Tuning a minibinder against an XRE family transcriptional regulator

The target is an XRE family transcriptional regulator from Zooshikellaceae.

Target sequence: MSELWERIRAARASASLTQEEMAEKLGVARPTIGVWETPDPSKRSKPREKMLRRIAEVTGAPYKWLVSDNSEIDPEFILQNPDLQSKNLEHRLKTQRQSNRKDLERALLELHTMVIEDTISYDDAEVIIALVSAIKGRVHKQ

Starting binder: SEKHRKILEEAWEETKPEVNKQGDDYHALVEAKARGEPVSSIDEEKAVVAYQNAALAFLNKLISRLKAANQ

Here is the predicted structure of the unmutated complex.
């Protein structure tokens, strides 16, 4: 048997979203997600119908499953949905792309520092910087 | 310095096959997209991430070895 707060948490997890990321997509404060997903009934609140539809849209979870009061539909069902698996993979890849972009920027900064300190010549570094900058420029055009 | 140049050359030679492979794969995908062929968003993201990983593998190896040579 599943309750709404469990299904909201499952929907968010299936989309590989933190509470903060989900709050940003929904335009609400992060603590609002917390009170929707808390197991403590004295502190829990229920999203309104319009917000539940937005939660379904943002997470990719079927709205009818999300709001089902029959609780016979297992939260694990949503996690095994092929469309949600593709959404989860795409989200993880985009997150990795952004992390890699920051790491490339950090590496270029360290290489520049080594040129200033005469660890490597500017001519040797220029070839490497041009290669990495071309990779960075191509992948950021989109 | 000759020591640092050798470190650069060795790090590049060790990683060049993977960098070239991932660059070629990414370039082929960009060309297919430019020709109007369907390219899935997941395949595009995979190609970008793989190319970035190859570049990072080279840079991280190079920077680590250069720092070790200066200690």

All structures and binding effects described here are predicted, and none has been measured.

Problem. The template, meaning the best binder so far, is initially the starting design. Its second helix receives three substitutions: glutamate 45 to lysine, phenylalanine 58 to leucine and leucine 66 to valine. Glu45 forms a salt bridge with the target's Arg97, Phe58 touches its Ile128, and Leu66 meets its Met114 and Ile120. (Throughout, residues numbered above 71 belong to the target.) How does the mutant fare?

Solution. It underperforms badly in silico, with no reliable binding pose. Lysine probably repels Arg97 and nearby Lys94, while the smaller side chains may leave gaps.

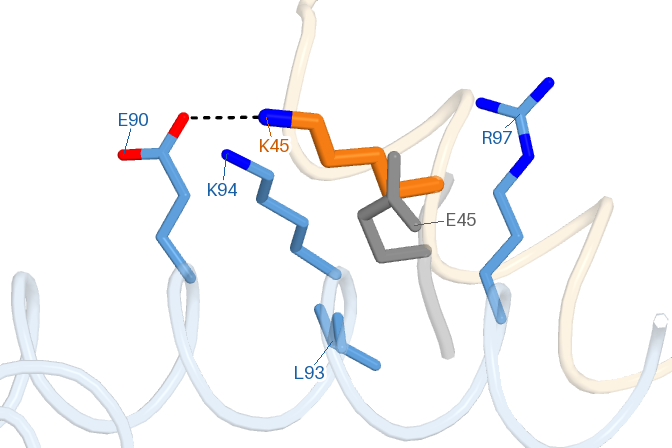
Glutamate 45 to lysine near target Leu93, Lys94 and Arg97, with the old side chain gray, the new one orange and target residues blue. Throughout, dashed lines are the polar contacts of just the one model drawn; the text counts only contacts that most of the models share.

Problem. Take glutamate 45 to glutamine, tyrosine 51 to methionine and glutamine 52 to tryptophan. Glu45 pairs with Arg97, Tyr51 rests on Ile135, and Gln52 hydrogen-bonds to Asn100 and the Arg97 backbone. What happens?

Solution. The mutant greatly underperforms in silico and cannot be placed with confidence. Glutamine lacks the charge for a salt bridge, and bulky tryptophan is unlikely to reproduce Gln52's hydrogen bonds.

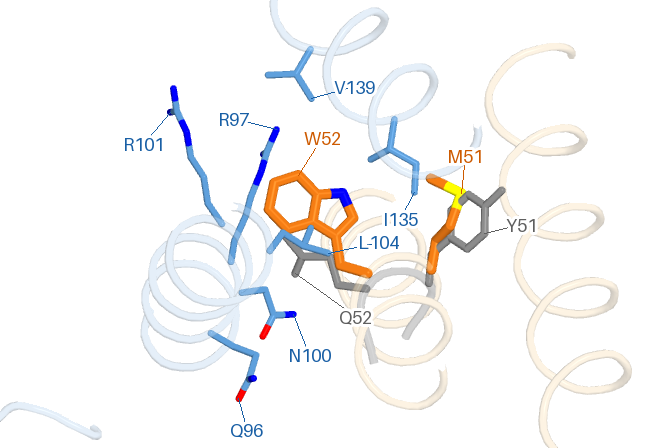
Glutamine 52 to tryptophan and tyrosine 51 to methionine, with target Arg97, Asn100 and Ile135.

Problem. Consider arginine 5 to histidine and tyrosine 26 to asparagine in the first helix, with asparagine 53 to serine in the second. Arg5 forms a salt bridge with Asp124, Tyr26 lies against Arg138 and Val139, and Asn53 hydrogen-bonds to Asn100. How does this compare?

Solution. It outperforms in silico and becomes the template, carrying all three substitutions forward. His5, Asn26 and Ser53 hydrogen-bond to Asp124, Arg138 and Asn100, respectively. Smaller polar groups may suit these partners, but some hydrophobic contacts disappear, and the contacts do not clearly explain the gain.

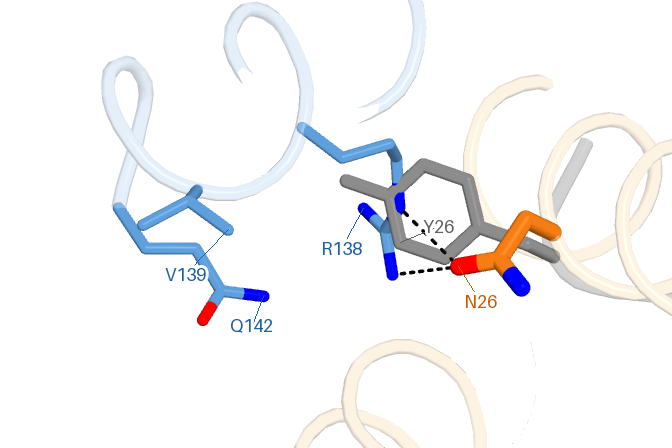
Tyrosine 26 to asparagine beside target Arg138 and Val139.

Problem. Now come serine 41 to glutamate, leucine 56 to lysine and isoleucine 63 to tyrosine, all in the second helix. Ser41 hydrogen-bonds to Glu90, Leu56 covers Asn100, Asp103 and Leu104, and Ile63 meets Ala107, Glu110 and Met114. What follows?

Solution. In silico, the mutant underperforms by far and yields no dependable pose. Glu41 may repel Glu90, Lys56 brings charge beside hydrophobic Leu104, and Tyr63 could crowd its site.

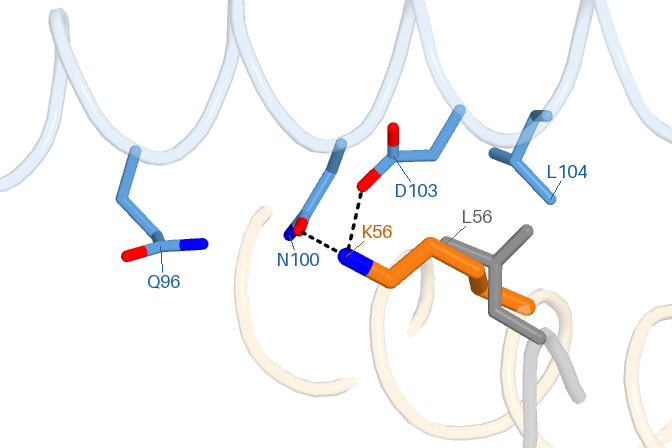
Leucine 56 to lysine near target Asn100, Asp103 and Leu104.

Problem. What about leucine 29 to methionine, glutamate 45 to aspartate and leucine 66 to phenylalanine? Leu29 grazes Arg138, Glu45 pairs with Arg97, and Leu66 contacts Met114, Thr119 and Ile120.

Solution. This combination underperforms severely in silico. Met29 makes no lasting contact, yet Asp45 forms salt bridges with Lys94 and Arg97, and Phe66 reaches Leu111. These contacts do not explain the drop, though the loss of Ser41's hydrogen bond and Phe58's contact with Ile128 may contribute.

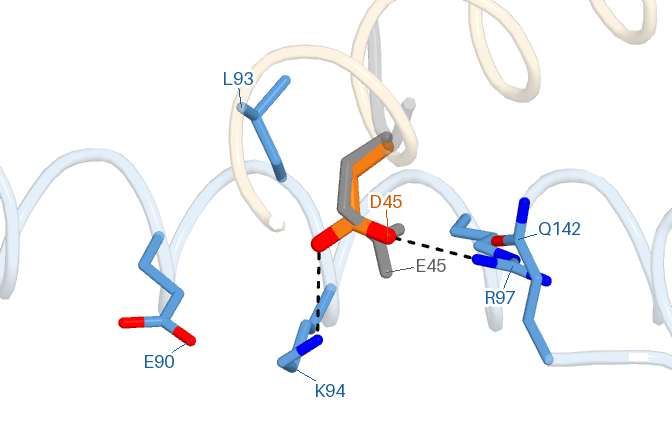
Glutamate 45 to aspartate with target Leu93, Lys94 and Arg97.

Problem. Try glutamate 44 to arginine, tyrosine 51 to histidine and alanine 55 to phenylalanine. Glu44 hydrogen-bonds to Gln142, Tyr51 touches Leu131 and Ile135, and Ala55 touches Leu131. Where does the mutant rank?

Solution. It underperforms the template in silico. Phe55 spreads across Leu104, Leu131, Val132 and Ile135, but Arg44 loses the hydrogen bond and His51 keeps only Ile135. Those losses may outweigh the added hydrophobic contact.

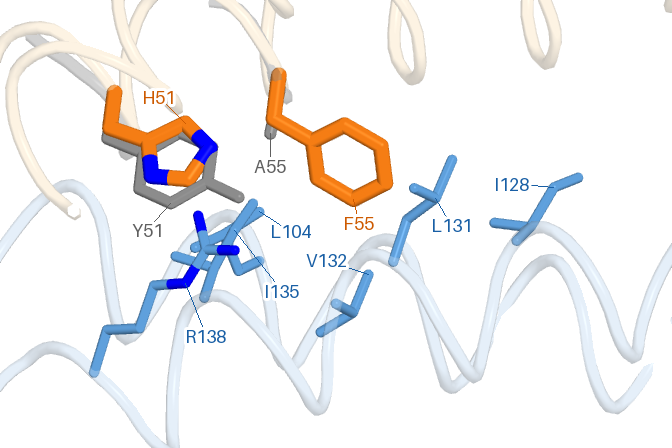
Alanine 55 to phenylalanine and tyrosine 51 to histidine near target Leu131 and Ile135, with the old binder laid onto the new pose.

Problem. The substitutions are asparagine 26 to glutamate, glutamate 44 to tyrosine and leucine 66 to lysine. Asn26 and Glu44 hydrogen-bond to Arg138 and Gln142, while Leu66 sits against Met114, Thr119 and Ile120. What is their effect?

Solution. Together they underperform sharply in silico. Both hydrogen bonds vanish, with Glu26 disengaged and Tyr44 only brushing Arg97. Lys66 keeps leucine's neighbors, but its charge probably suits that largely nonpolar patch poorly.

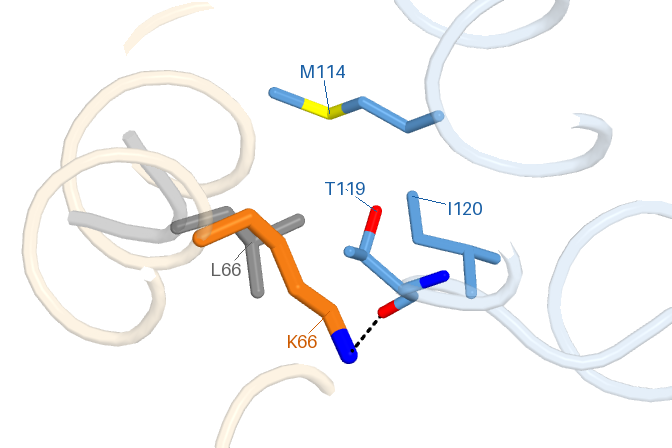
Leucine 66 to lysine against target Met114, Thr119 and Ile120.

Problem. Suppose we change valine 30 to aspartate, alanine 47 to glutamine and tyrosine 51 to methionine. Val30 leans on Arg138, Ala47 skims it, and Tyr51 contacts Leu131 and Ile135. What results?

Solution. The result is a mutant that heavily underperforms in silico. Asp30 loses steady contact, Gln47 hardly reaches Val139, and Met51 trades Leu131 for Arg138. Lost hydrogen bonds from His5 and Ser41 suggest a disturbance well beyond the substituted sites.

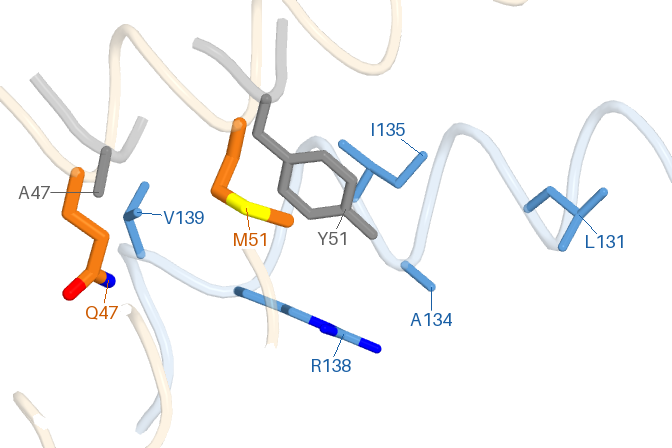
Tyrosine 51 to methionine and alanine 47 to glutamine near target Ile135, Arg138 and Val139.

Problem. The second helix takes valine 48 to tyrosine, leucine 62 to valine and leucine 66 to phenylalanine. Val48 contacts Arg97 and Arg138, Leu62 grazes Ile128, and Leu66 meets Met114, Thr119 and Ile120. How does the mutant do?

Solution. In silico it outperforms the template and replaces it, so all three substitutions stay. The pose shifts: Tyr48 lies against Arg97 and His140, Val62 engages Ile128, and Phe66 spans Met114, Ile120 and Ile128. Hydrophobic packing around Ile128 plausibly improves. Phe66 also appeared in an underperforming mutant, so any benefit may depend on its companions.

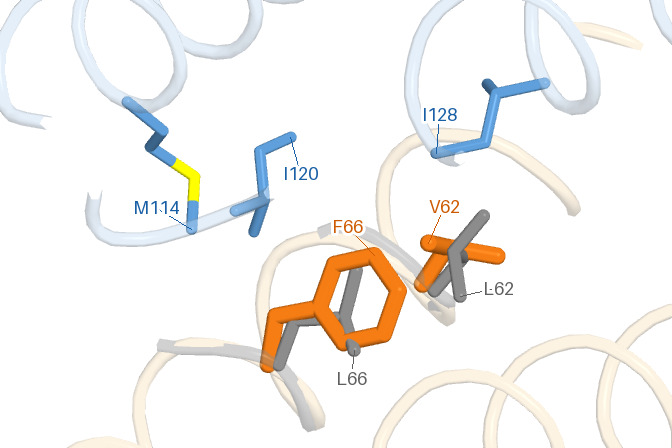
Leucine 66 to phenylalanine and leucine 62 to valine near target Met114, Ile120 and Ile128, with the old binder laid onto the new pose.

Problem. What comes of valine 30 to isoleucine, valine 49 to glutamate and leucine 56 to glutamate? Val30 now contacts Lys141 and Gln142, Val49 sits among Leu93, Gln96 and Arg97, and Leu56 covers Asn100, Asp103 and Leu104.

Solution. The mutant underperforms drastically in silico, leaving its position uncertain. Charges replace hydrophobic side chains beside Leu93 and Leu104, and Glu56 may also repel Asp103.

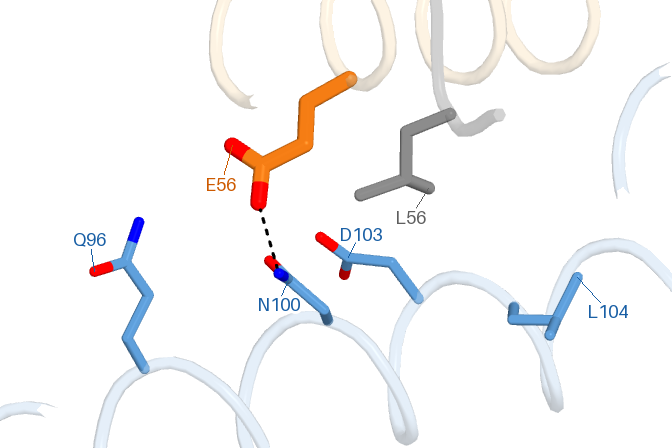
Leucine 56 to glutamate near target Asn100, Asp103 and Leu104.

Problem. Consider tyrosine 51 to phenylalanine, alanine 55 to leucine and leucine 56 to lysine. Tyr51 contacts Ile135, Lys136 and Val139, Ala55 skims Leu104, Val132 and Ile135, and Leu56 lies on Asn100, Asp103 and Leu104. How do they fare?

Solution. They underperform by a wide margin in silico. Phe51 keeps tyrosine's partners, Leu55 touches Ile135, and Lys56 even gains a salt bridge to Asp103 and a hydrogen bond to Asn100. The cost may lie in the first helix, which loses contacts with Arg138 and Val139, including Asp24's salt bridge.

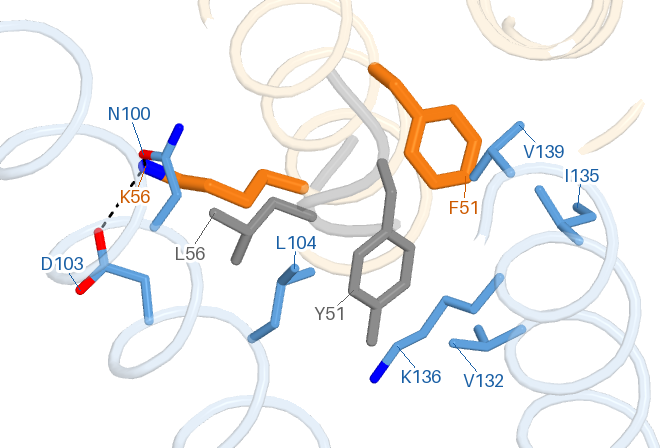
Leucine 56 to lysine and tyrosine 51 to phenylalanine, with target Asn100, Asp103 and Ile135.

Problem. Take asparagine 26 to tyrosine, isoleucine 42 to serine and tyrosine 48 to glutamate. Asn26 now just brushes Val139, Ile42 contacts Ser86 and Leu89, and Tyr48 meets Arg97 and His140. What is predicted?

Solution. This mutant greatly underperforms in silico, and no trustworthy pose emerges. The starting design docked with Tyr26, so the removal of nonpolar surface at 42 and 48 is the likelier cause.

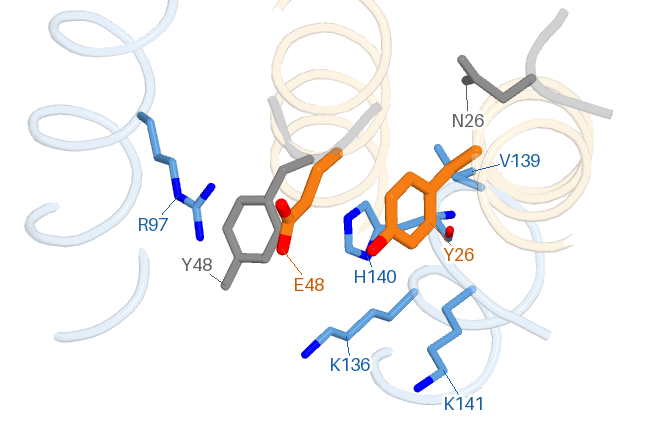
Tyrosine 48 to glutamate and asparagine 26 to tyrosine near target Arg97, Val139 and His140, with the mutant laid onto the template's pose.

Problem. Next are lysine 33 to glutamate, tyrosine 51 to glutamate and leucine 59 to tyrosine. Lys33 touches Lys141, Tyr51 rests on Ile135, Lys136 and Val139, and Leu59 fits between Ala107 and Val132. What happens?

Solution. The model cannot settle on a pose, and the mutant underperforms badly in silico. Glu51 would bring charge to a mostly hydrophobic surface, and Tyr59 may be too large for its pocket.

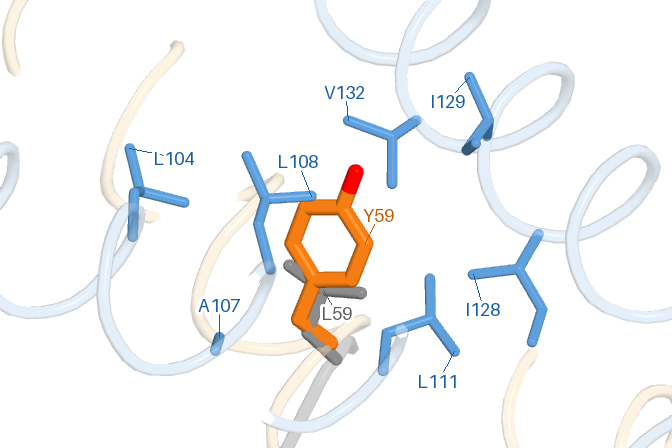
Leucine 59 to tyrosine among target Leu104, Ala107 and Val132.

Problem. How do asparagine 20 to methionine, valine 30 to glutamine and tyrosine 51 to leucine compare? Asn20 grazes Arg138, Val30 contacts Lys141 and Gln142, and Tyr51 spans Ile135, Lys136 and Val139.

Solution. In silico, they underperform substantially. Met20 and Gln30 make only glancing contact, while Leu51 retains just Ile135. Trp12, Val19 and Gln22 also lose contacts nearby, suggesting thinner coverage of the target's last helix.

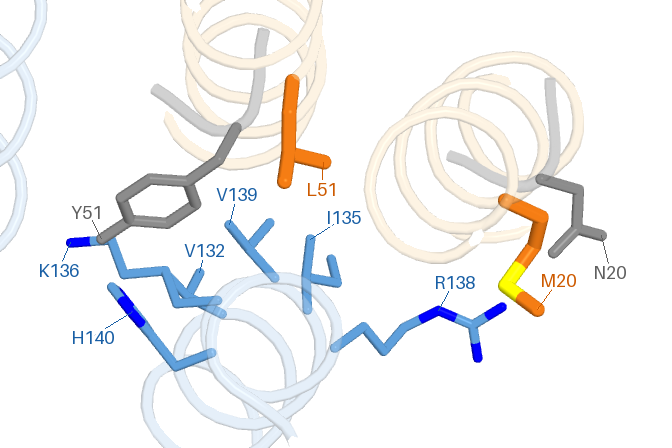
Tyrosine 51 to leucine and asparagine 20 to methionine near target Ile135, Arg138 and Val139.

Problem. Try histidine 5 to glutamine, leucine 29 to methionine and leucine 56 to glutamine. His5 hydrogen-bonds to Asp124, Leu29 skims His140, and Leu56 covers Asn100, Asp103 and Leu104. What is the outcome?

Solution. The mutant underperforms severely in silico, without a credible pose. Position 56 may need a hydrophobic side chain, since even uncharged glutamine accompanies a drop, though the other substitutions could share the blame.

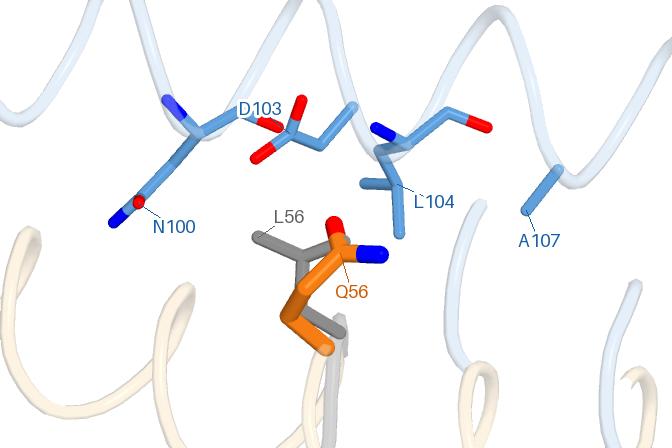
Leucine 56 to glutamine near target Asn100, Asp103 and Leu104.

Problem. The second helix receives lysine 46 to glutamate, leucine 59 to asparagine and phenylalanine 66 to isoleucine. Lys46 touches Leu93, Leu59 contacts Ala107 and Val132, and Phe66 spans Met114, Ile120 and Ile128. Where does this rank?

Solution. It underperforms the template by far in silico. Glu46 still touches Leu93, but Asn59 only brushes its hydrophobic surroundings and Ile66 keeps just Met114. Poorer filling of both sites is the likely reason.

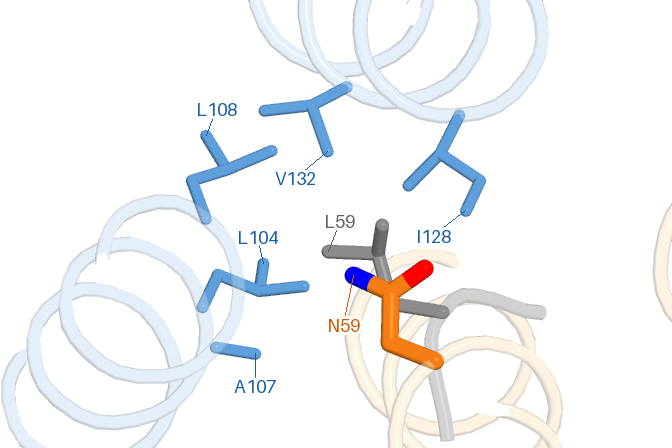
Leucine 59 to asparagine among target Leu104, Ala107, Ile128 and Val132.

Problem. Suppose we change histidine 4 to lysine, threonine 15 to serine and tyrosine 48 to glutamate. His4 contacts Ile120, Thr15 grazes Ile135, and Tyr48 meets Arg97 and His140. What follows?

Solution. This mutant underperforms in silico. Lys4 hydrogen-bonds to the Thr119 backbone, Ser15 disengages, and Glu48 touches Arg97 without a salt bridge. His140 loses contact with binder positions 44, 47 and 48, so the tyrosine ring may help hold the target's tail.

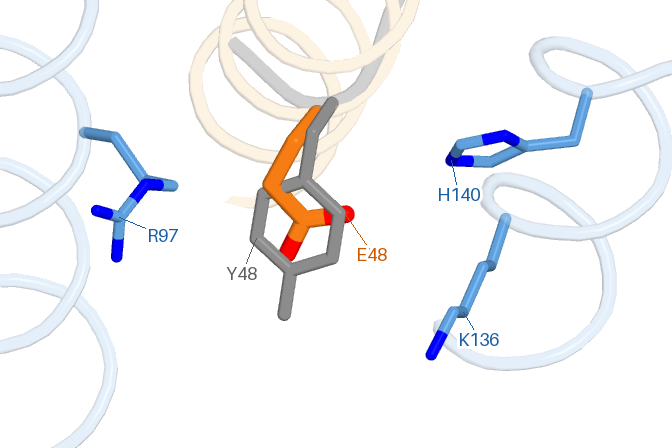
Tyrosine 48 to glutamate near target Arg97 and His140.

Problem. What about tryptophan 12 to tyrosine, valine 19 to aspartate and glutamine 52 to tryptophan? Trp12 covers Leu131 and Ile135, Val19 contacts Ile135 and Arg138, and Gln52 hydrogen-bonds to Asn100 and the Arg97 backbone.

Solution. They underperform drastically in silico and give no convincing complex. Trp52 again probably disrupts the hydrogen bonds, while Asp19 would set a charge against Ile135.

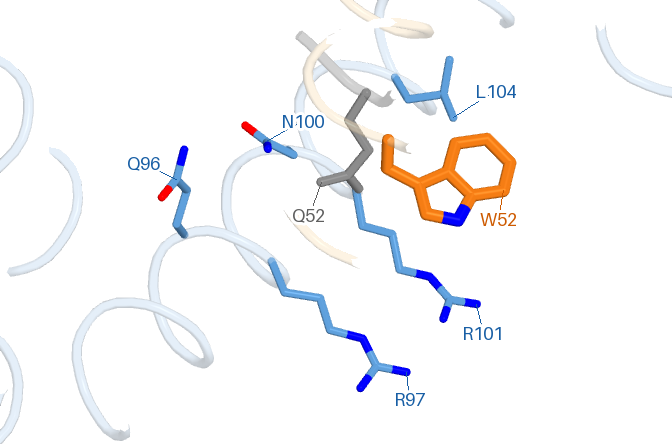
Glutamine 52 to tryptophan near target Arg97, Asn100 and Leu104.

Problem. Consider glutamine 22 to serine, valine 49 to serine and leucine 59 to phenylalanine. Gln22 touches Val139, Val49 sits among Leu93, Gln96 and Arg97, and Leu59 fits between Ala107 and Val132. How does the mutant fare?

Solution. In silico it underperforms heavily, and its placement is unresolved. The serines offer less packing surface, and phenylalanine, like tyrosine, may overfill the pocket at 59.

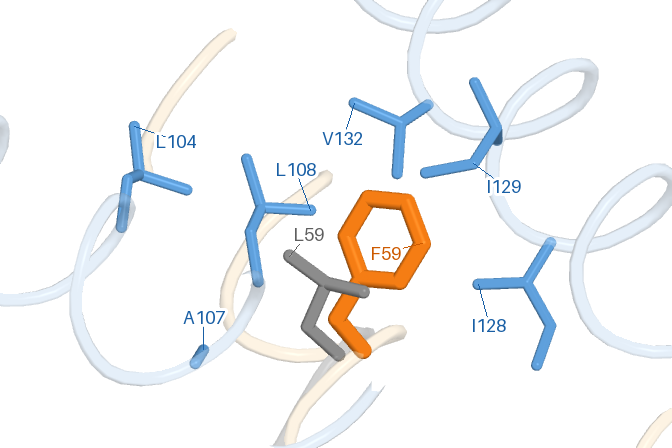
Leucine 59 to phenylalanine among target Leu104, Ala107 and Val132, with the mutant laid onto the template's pose.

The best design overall carries His5, Asn26, Tyr48, Ser53, Val62 and Phe66. It far outperforms the starting binder in silico and has a confidently predicted interface.

Final binder: SEKHHKILEEAWEETKPEVNKQGDDNHALVEAKARGEPVSSIDEEKAYVAYQSAALAFLNKVISRFKAANQ

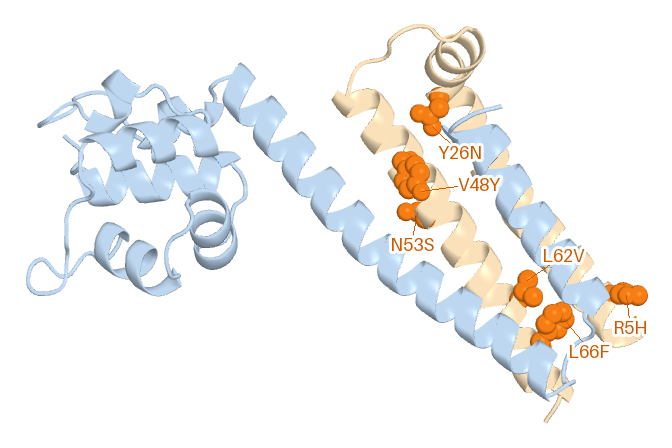
The final complex, with the target pale blue, the binder pale orange and side chains that differ from the start as orange spheres.

What does this target want? Because substitutions came in groups, each positional preference is an inference. The predictions favor hydrophobic side chains along the binder's second helix: valine at 49 beside the target's Leu93, leucine at 56 over Leu104, and leucine at 59 between Ala107 and Val132. They favor Tyr48 against His140, Tyr51 across Ile135 and Val139, and Val62 together with Phe66 near Ile128. From the first helix, Leu8, Trp12 and Val19 cover the target's hydrophobic stretch from Val127 to Ile135.

The favored polar contacts join the binder's Glu45 to the target's Arg97, Gln52 to Asn100 and the Arg97 backbone, His5 to Asp124, and Asp24 to Arg138. The predictions argue against charged or polar residues at 49, 56 and 59, aromatic bulk at 52 and 59, and replacing Glu45 or Tyr51. A new salt bridge is no assurance of better predicted binding when contacts elsewhere are lost.